# Minibinder variants against a Mycobacteriaceae glycoside hydrolase

The target was a glycoside hydrolase from Mycobacteriaceae.

Target sequence: MVALSSPTAQYRSVPADDGLRLAASRSMHRTLDAALPTTVGSETGMQVKTILVARAVSAIFPEIQRIGGVRPDALRWHPDGLAVDVMIPDYNSPEGIALGDAIVAFALSNAERLGVAHVIWRQTMYPTHGAPHGMTDLGSDNANHYNHVHIATLGGGYPAGPVYLG

Starting binder sequence: GEEEKKAKEKEIISSKMEEIEIDFIMTFYEMVRKGILPDEKFLEKAIEEAEKWLDEKVKFEELKKEFREKAIKNLEKLFKEMIKEASQ

Computed backbone of the complex, before any changes:
């Protein structure tokens, strides 16, 4: 079965769906002022838009236990603070796949607000304008982005003070 | 040994191929947003850049041949898909 519904509304225990969606919208705005929980990941070295993406994903998807950021990489995005790896629990299960799909949909639906440049999930590259396309098989689940959602951002420079959705 | 060096070189090549594909897709759709439908020269340029990188950076000839063929095949596939999508 294809899960076509809103990713956040279906995975939360709530009294009312309409009230939850309104509360989640306001909660996302206020939550983006608060730093990423250190138990989830580190904002160190991330550019402003990357920080906002990390915070938004963590706030909306409590299933996510780890978000990787700046790290050595042959590619430019992670070392320059331009990307996060959203690690997907049980990533080959139907639940893990649905969670990753929901995160992709969330990132793309909010791409302008959050400064998303592209997303890669399960060997598929999702541009913010245009269609998704399958990528070359790179030889492992990690290299093919099966165990995480890769979200790259437009950066926006390194923070000099508090980061907020402006 | 040689097997370790070959494995390390494969990793470097795989990362570069991923970068080329990401940039190819993003640049294509950036051009489309500006009202420009990329043509075969756009594909040829991407292939030439991949070939130049392989010639300059890859030491093992068997890896160079393998990834040249893979890069051409995948860039051609991506180009055809993107042209089809953009023509709707």
């Amino acid at each position: 079965m294809v899960a076509l519904s809103s990713p956040t509304a279906q995975y939360r225990s709530v009294p009312a769906d309409d009230g939850l969606r309104l509360a989640a919208s306001r909660s996302m705005h206020r939550t983006l002022d608060a730093a990423l929980p250190t138990t989830v990941g580190s904002e160190t070295g991330m550019q402003v838009k990357t920080i906002l993406v990390a915070r938004a994903v963590s706030a909306i998807f409590p299933e996510i236990q780890r978000i990787g950021g700046v790290r050595p990489d042959a590619l430019r995005w992670h070392p320059d603070g331009l990307a996060v790896d959203v690690m997907i629990p049980d990533y080959n299960s139907p639940e893990g796949i649905a969670l990753g799909d929901a995160i992709v949909a969330f990132a793309l639906s909010n791409a302008e607000r959050l400064g998303v440049a592209h997303v890669i999930w399960r060997q598929t590259m999702y541009p913010t304008h245009g269609a998704p396309h399958g990528m070359t098989d790179l030889g492992s689940d990690n290299a093919n982005h099966y165990n995480h959602v890769h979200i790259a951002t437009l950066g926006g420079g390194y923070p000099a003070g508090p980061v907020y959705l402006g | 040994g040689e097997e370790e060096k070959k494995a390390k070189e494969k990793e470097i090549i795989s990362s570069k191929m991923e970068e080329i594909e990401i940039d190819f897709i993003m640049t294509f759709y950036e051009m489309v947003r500006k009202g420009i439908l990329p043509d075969e020269k756009f594909l040829e340029k991407a292939i030439e850049e991949a070939e130049k990188w392989l010639d300059e950076k890859v030491k093992f000839e068997e890896l160079k041949k393998e990834f040249r063929e893979k890069a051409i095949k995948n860039l051609e596939k991506l180009f055809k898909e993107m042209i089809k999508e953009a023509s709707q």

All structures and binding outcomes described here were computed, and none was measured.

## Contacts with target His133 and the patch around Met125

The first variant, p.Glu81Val, replaced a glutamate in binder helix 3 that hydrogen-bonded to target His133. It was predicted to bind worse than the starting design. Valine only grazed the histidine and has no side-chain group that can hydrogen-bond, which probably explained the loss.

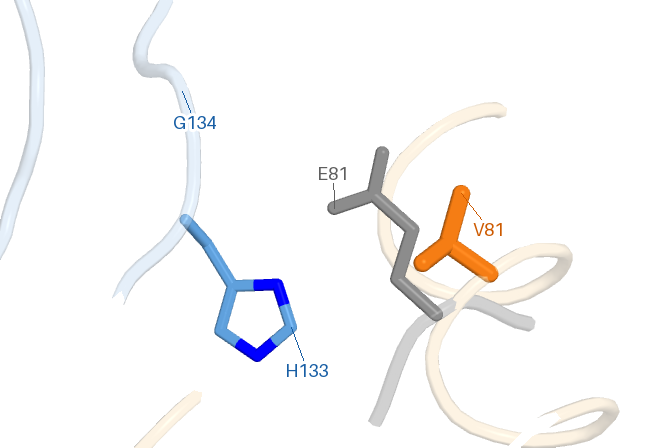
The p.Glu81Val site beside target His133 and Gly134, with the old side chain gray, the new one orange and target residues blue. These views use one predicted model apiece and draw its polar contacts as dashes; the text follows the consensus of the predictions, so the two can differ.

In p.Ile22Met + p.Arg33Lys + p.Glu81Asp, the original Ile22 in helix 1 had packed against target Trp77, His118, Ile120, Met125 and Met135, while Arg33 lay against target His129 and Glu81 bonded to target His133. The predicted effect was negative. Lys33 kept its contact, but Met22 lost target Trp77 and Met135, and the shorter Asp81 scarcely reached the histidine. The salt bridges from binder Glu19 and Asp23 to target Arg76 also disappeared. Any of these losses could have contributed.

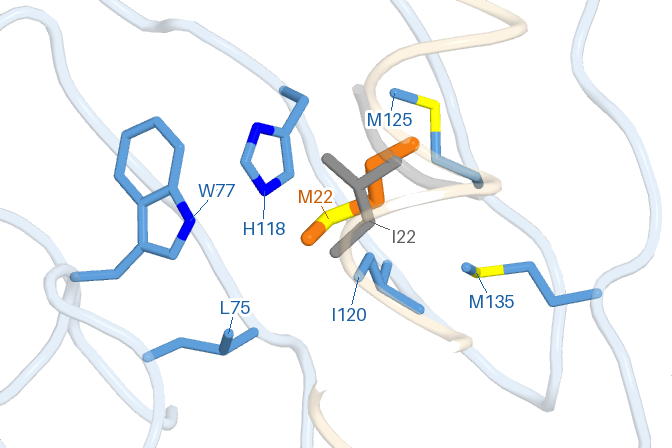
The p.Ile22Met site among target Trp77, His118, Ile120, Met125 and Met135.

The variant p.Ile25Tyr + p.Met26Ser + p.Arg33His altered helix 1. Ile25 had rested on target Met125, Pro127 and His133, Met26 on target Ala117, His118 and Met125, and Arg33 on target His129. By the model, it was far less likely to bind, and no reliable bound arrangement emerged. Crowding by tyrosine or lost packing at serine was plausible, but the edits could not be separated.

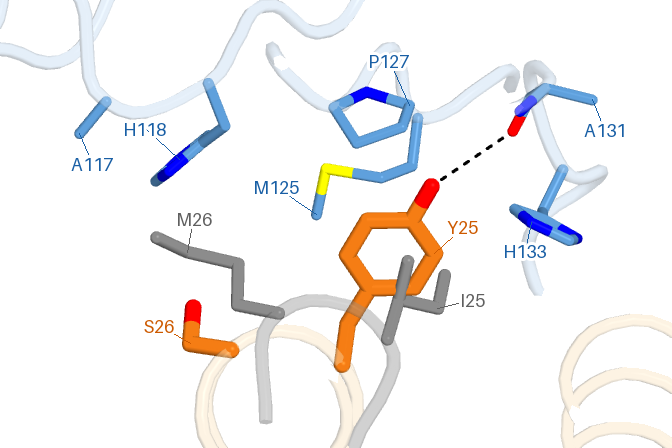
The p.Ile25Tyr and p.Met26Ser sites with target Ala117, His118, Met125, Pro127 and His133.

Next came p.Glu21Thr + p.Ile22Tyr + p.Lys77Gln. Binder Glu21 had hydrogen-bonded to both the backbone and side chain of target Thr136, Ile22 had occupied the patch around target Met125, and Lys77 had brushed target Gly134. The combination was predicted to be strongly deleterious, and the model could not place the binder with confidence. Threonine may have been too short or tyrosine too bulky.

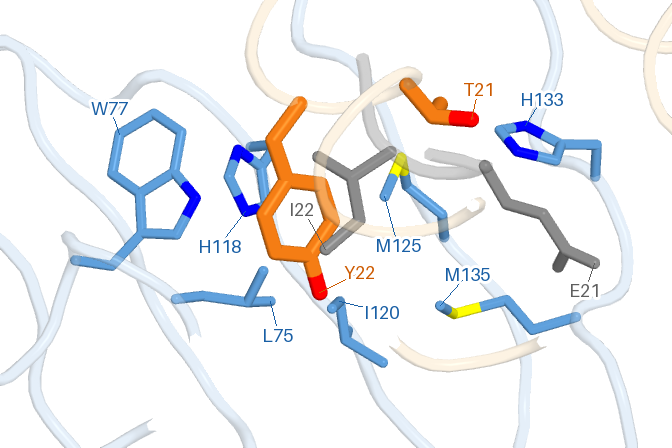
The p.Ile22Tyr and p.Glu21Thr sites with target Trp77, His118, Ile120, Met125 and Met135.

## The binding face of helix 3

With the starting design still the best so far, p.Leu78Ser replaced a leucine that packed on target His133. Predicted binding was much worse. The binder shifted, Ser78 hydrogen-bonded to target Arg113, and binder Glu18, Ile25 and Tyr29 lost packing on target Leu138, Pro127 and His129, respectively. The leucine's nonpolar bulk had probably helped hold both helices in position.

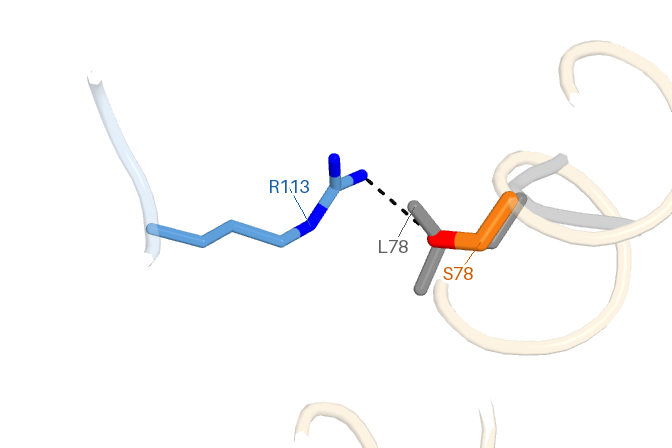
The p.Leu78Ser site near target Arg113, with the old binder overlaid on the new pose.

The edit p.Glu81Tyr put an aromatic ring in place of the glutamate bonded to target His133. Its predicted effect was strongly negative, with no dependable model of the complex. Together with the valine and aspartate variants, this suggested that the site suited a carboxylate with glutamate's reach.

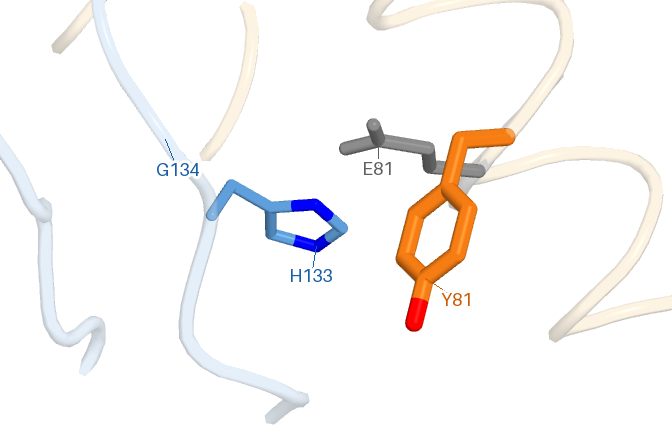
The p.Glu81Tyr site beside target His133 and Gly134.

Binder Glu85, which packed on target Ala131, became its neutral amide in p.Glu85Gln. This was predicted to be very harmful. Gln85 kept that contact, but the binder moved, losing the salt bridge from Glu19 to target Arg76 and the hydrogen bond from Tyr29 to the target Ala131 backbone. The charge may have mattered, although the local contacts did not show why.

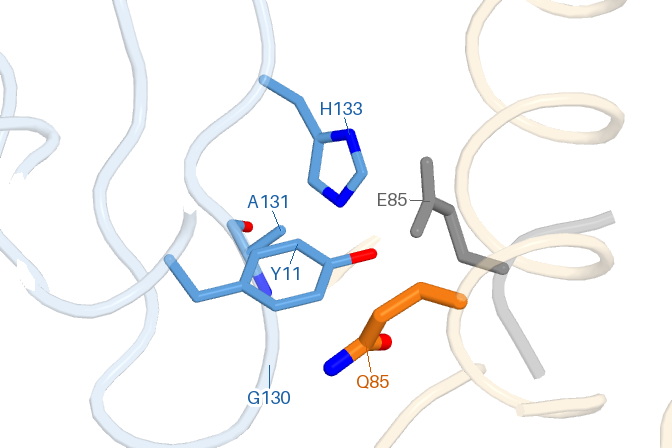
The p.Glu85Gln site with target Tyr11, Gly130, Ala131 and His133.

## Along helix 1

In p.Met26His, the outgoing methionine had packed on target Ala117, His118 and Met125. The edit was predicted to be neutral and was not kept. Histidine preserved this packing and added a hydrogen bond to target His118. Elsewhere, binder Glu85 gained a bond to the target Ala131 backbone, while Ile22 lost target Trp77. The position apparently tolerated a polar side chain that still covered the patch.

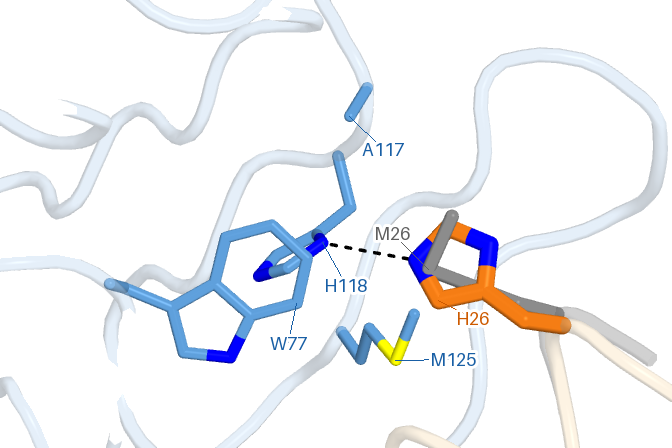
The p.Met26His site with target Trp77, Ala117, His118 and Met125.

The edit p.Tyr29Phe removed the hydroxyl from a ring that packed on target Pro127, His129, Gly130 and His133. The tyrosine had also hydrogen-bonded to target His133 and the Ala131 backbone. The model rated the variant much less likely to bind. The binder shifted, leaving Phe29 in only faint contact with target His129 and His133. The hydroxyl's bonds had evidently anchored the ring in this loop.

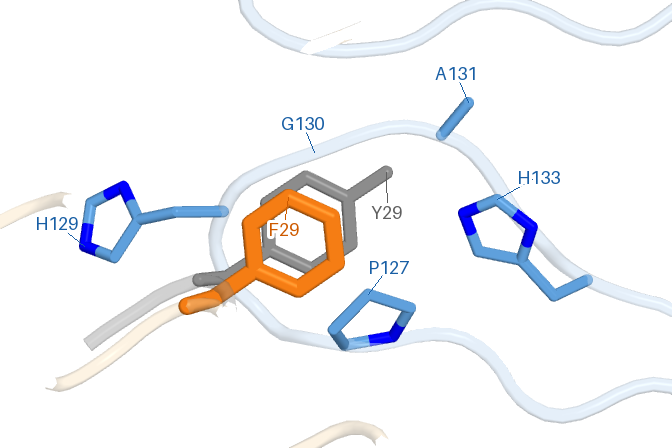
The p.Tyr29Phe site with target Pro127, His129, Gly130, Ala131 and His133.

The methionine replaced in p.Met31Lys had no consistent contact with the target. This variant was predicted to bind better and became the best design so far. Lys31 also stayed clear of the target, so contacts did not explain the gain.

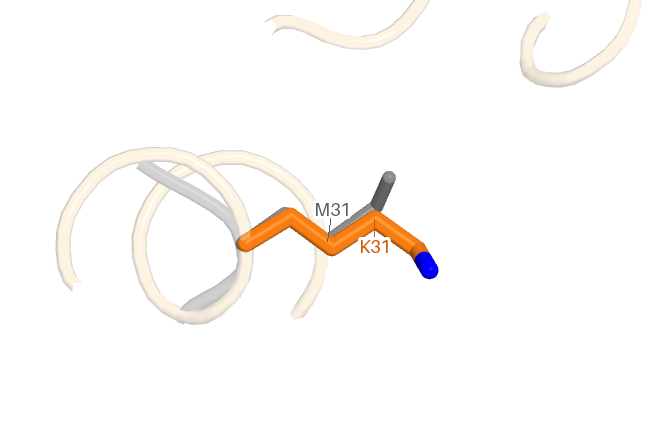
The p.Met31Lys site, with no target residue near enough to be drawn.

On that background, p.Ser14Ala changed a serine that now only skimmed target Leu138. The predicted effect was positive, and the edit was carried forward. Ala14 packed against the leucine. A methyl group probably suited this nonpolar neighbor better than a hydroxyl, and alanine also favors helices.

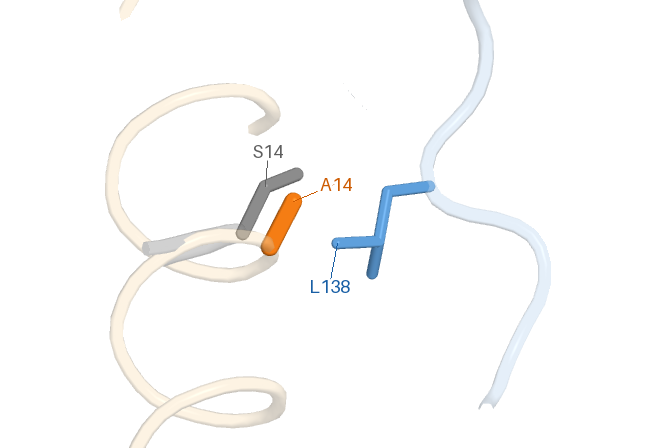
The p.Ser14Ala site beside target Leu138.

In p.Glu21Ser, the glutamate that packed on and hydrogen-bonded to target Thr136 was shortened. The edit was predicted to be deleterious. Ser21 merely grazed target Met135, and binder Ala14, Glu18 and Asn74 lost packing on target Leu138, His145 and Thr136, respectively. Serine was probably too short to secure this loop.

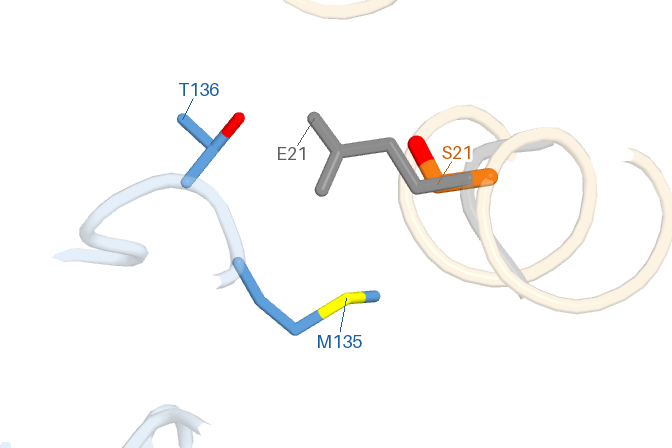
The p.Glu21Ser site with target Met135 and Thr136.

## Helices 1 and 3 across the binding face

The variant p.Ser15Ala + p.Met26Glu + p.Ala71Gly was built on the design carrying Ala14 and Lys31. Ser15 had packed on target Leu75 and Met26 on target His118 and Met125, while Ala71 had no lasting target contact. The set was predicted to be beneficial and gave a new best design so far. Ala15 and Glu26 retained their predecessors' packing, Glu26 added a hydrogen bond to target His118, and Gly71 lightly touched target Thr136. Binder Glu21 gained packing on target Met135, although Glu18 and Asn74 lost theirs on target His145 and Thr136. No single edit could be credited, especially as His26 had bonded to the same histidine without a predicted gain.

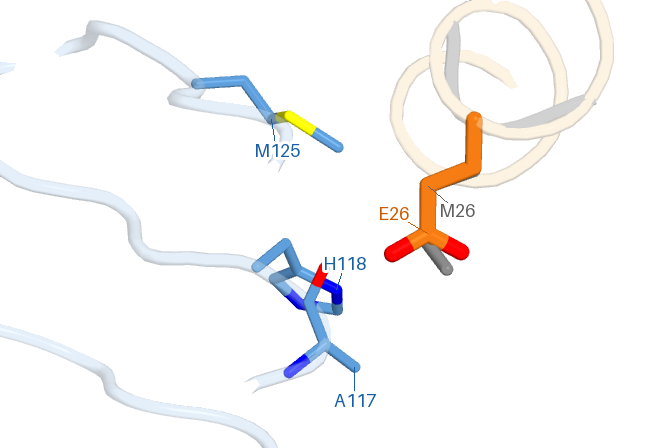
The p.Met26Glu site with target Ala117, His118 and Met125.

The edit p.Ile22Val trimmed the side chain resting on target Trp77, His118, Ile120 and Met125. It was predicted to be harmless but no improvement, and was not retained. Val22 lost only target Ile120, which binder Glu18 now touched. A smaller branched, nonpolar side chain seemed sufficient here.

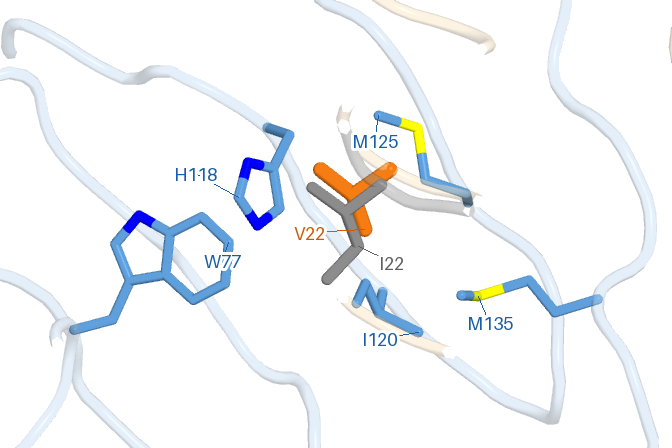
The p.Ile22Val site among target Trp77, His118, Ile120, Met125 and Met135.

Binder Met82 packed on target His133 and was replaced in p.Met82Tyr. The variant was predicted to bind far worse. Tyr82 still touched the histidine and binder Glu85 gained a bond to the target Ala131 backbone, but binder Tyr29 lost its packing on target His133. The rigid new ring may have disturbed that neighboring anchor.

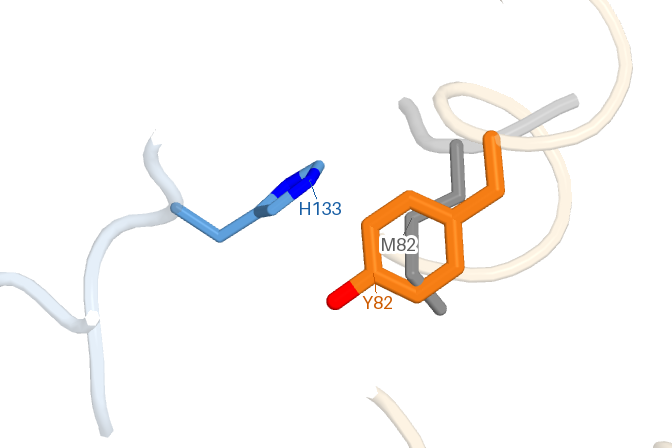
The p.Met82Tyr site beside target His133.

In p.Met17Ile + p.Thr27Gly + p.Ser87Lys, the original Met17 had been at the edge of contact with target Thr136, and neither Thr27 nor Ser87 had engaged the target consistently. The predicted effect was neutral, so the best design so far stood. Ile17 packed on target Thr136 and Leu138, while Gly27 and Lys87 stayed uninvolved. The added packing may have mattered little, or been offset by glycine weakening the helix.

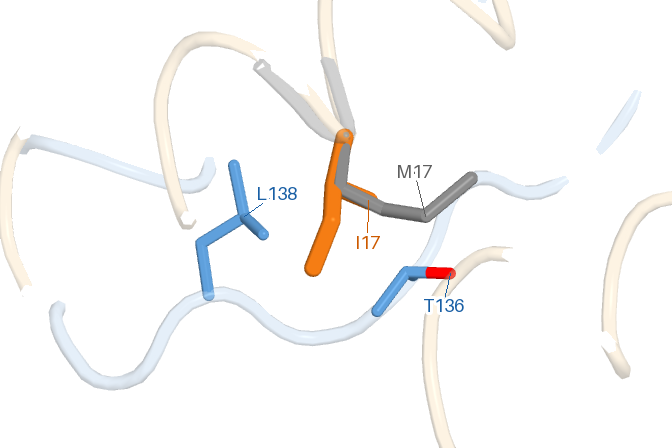
The p.Met17Ile site with target Thr136 and Leu138.

The edit p.Glu21Arg reversed the charge of the residue that packed on target Met135 and Thr136 and hydrogen-bonded to the latter. It was predicted to be highly deleterious. Arg21 bonded to the target Gly134 backbone instead, binder Ala14 lost target Leu138, and Glu18 lost target Leu75 and Leu138. Arginine donates hydrogen bonds and probably could not replace glutamate as an acceptor.

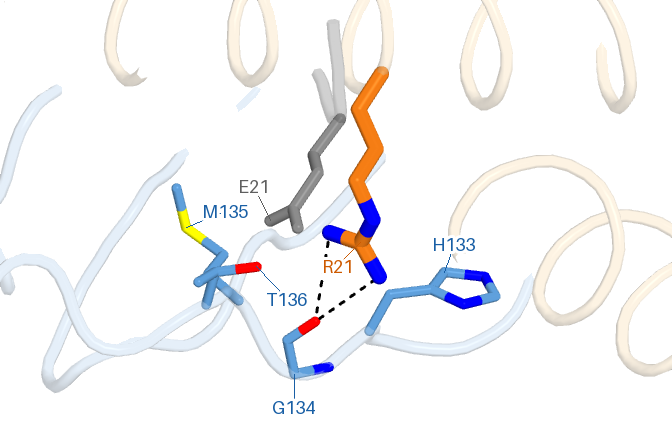
The p.Glu21Arg site with target His133, Gly134, Met135 and Thr136.

## The complete interface

The best design overall carried p.Ser14Ala + p.Ser15Ala + p.Met26Glu + p.Met31Lys + p.Ala71Gly. It was predicted to bind far better than the starting design, with a confidently modelled interface.

Final binder sequence: GEEEKKAKEKEIIAAKMEEIEIDFIETFYEKVRKGILPDEKFLEKAIEEAEKWLDEKVKFEELKKEFREKGIKNLEKLFKEMIKEASQ

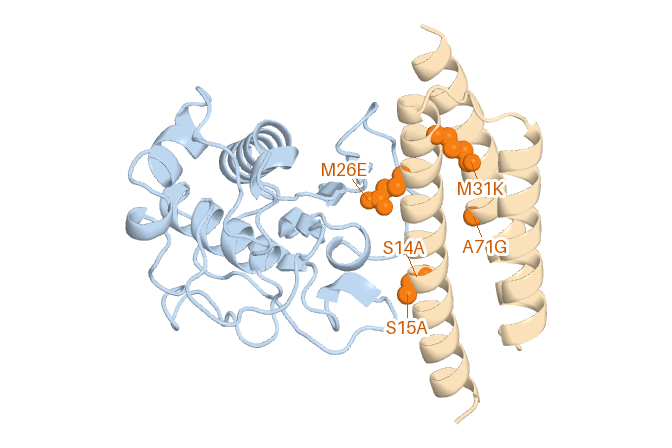
The whole final complex, with the target pale blue, the binder pale orange and side chains that differ from the start shown as orange spheres.

The predictions favored a binder that held the target loop from Pro127 to Leu138 with well-placed hydrogen bonds. These came from binder Glu21 to target Thr136, from Tyr29 to target Ala131 and His133, and from Glu81 to target His133. Binder Leu78 and Met82 supplied aliphatic packing around that histidine, and Glu85 was preferred to its amide.

Along helix 1, the model favored branched nonpolar side chains over the target Met125 patch, with isoleucine or valine at position 22 and the original Ile25 beside it. Position 26 accepted methionine, histidine or glutamate. Alanine suited position 14 against target Leu138 and was compatible with position 15 against target Leu75, while lysine was preferred at 31, away from the interface. Binder Glu18 bonded to target His145, and Glu19 and Asp23 paired with target Arg76, though none was edited.

The predictions argued against shortening Glu21 or Glu81, reversing the charge at 21, removing the Tyr29 hydroxyl, placing serine at 78, or introducing tyrosine at 81 or 82. Tyrosine at 22 or 25 was also suspect, but was tried only alongside other edits.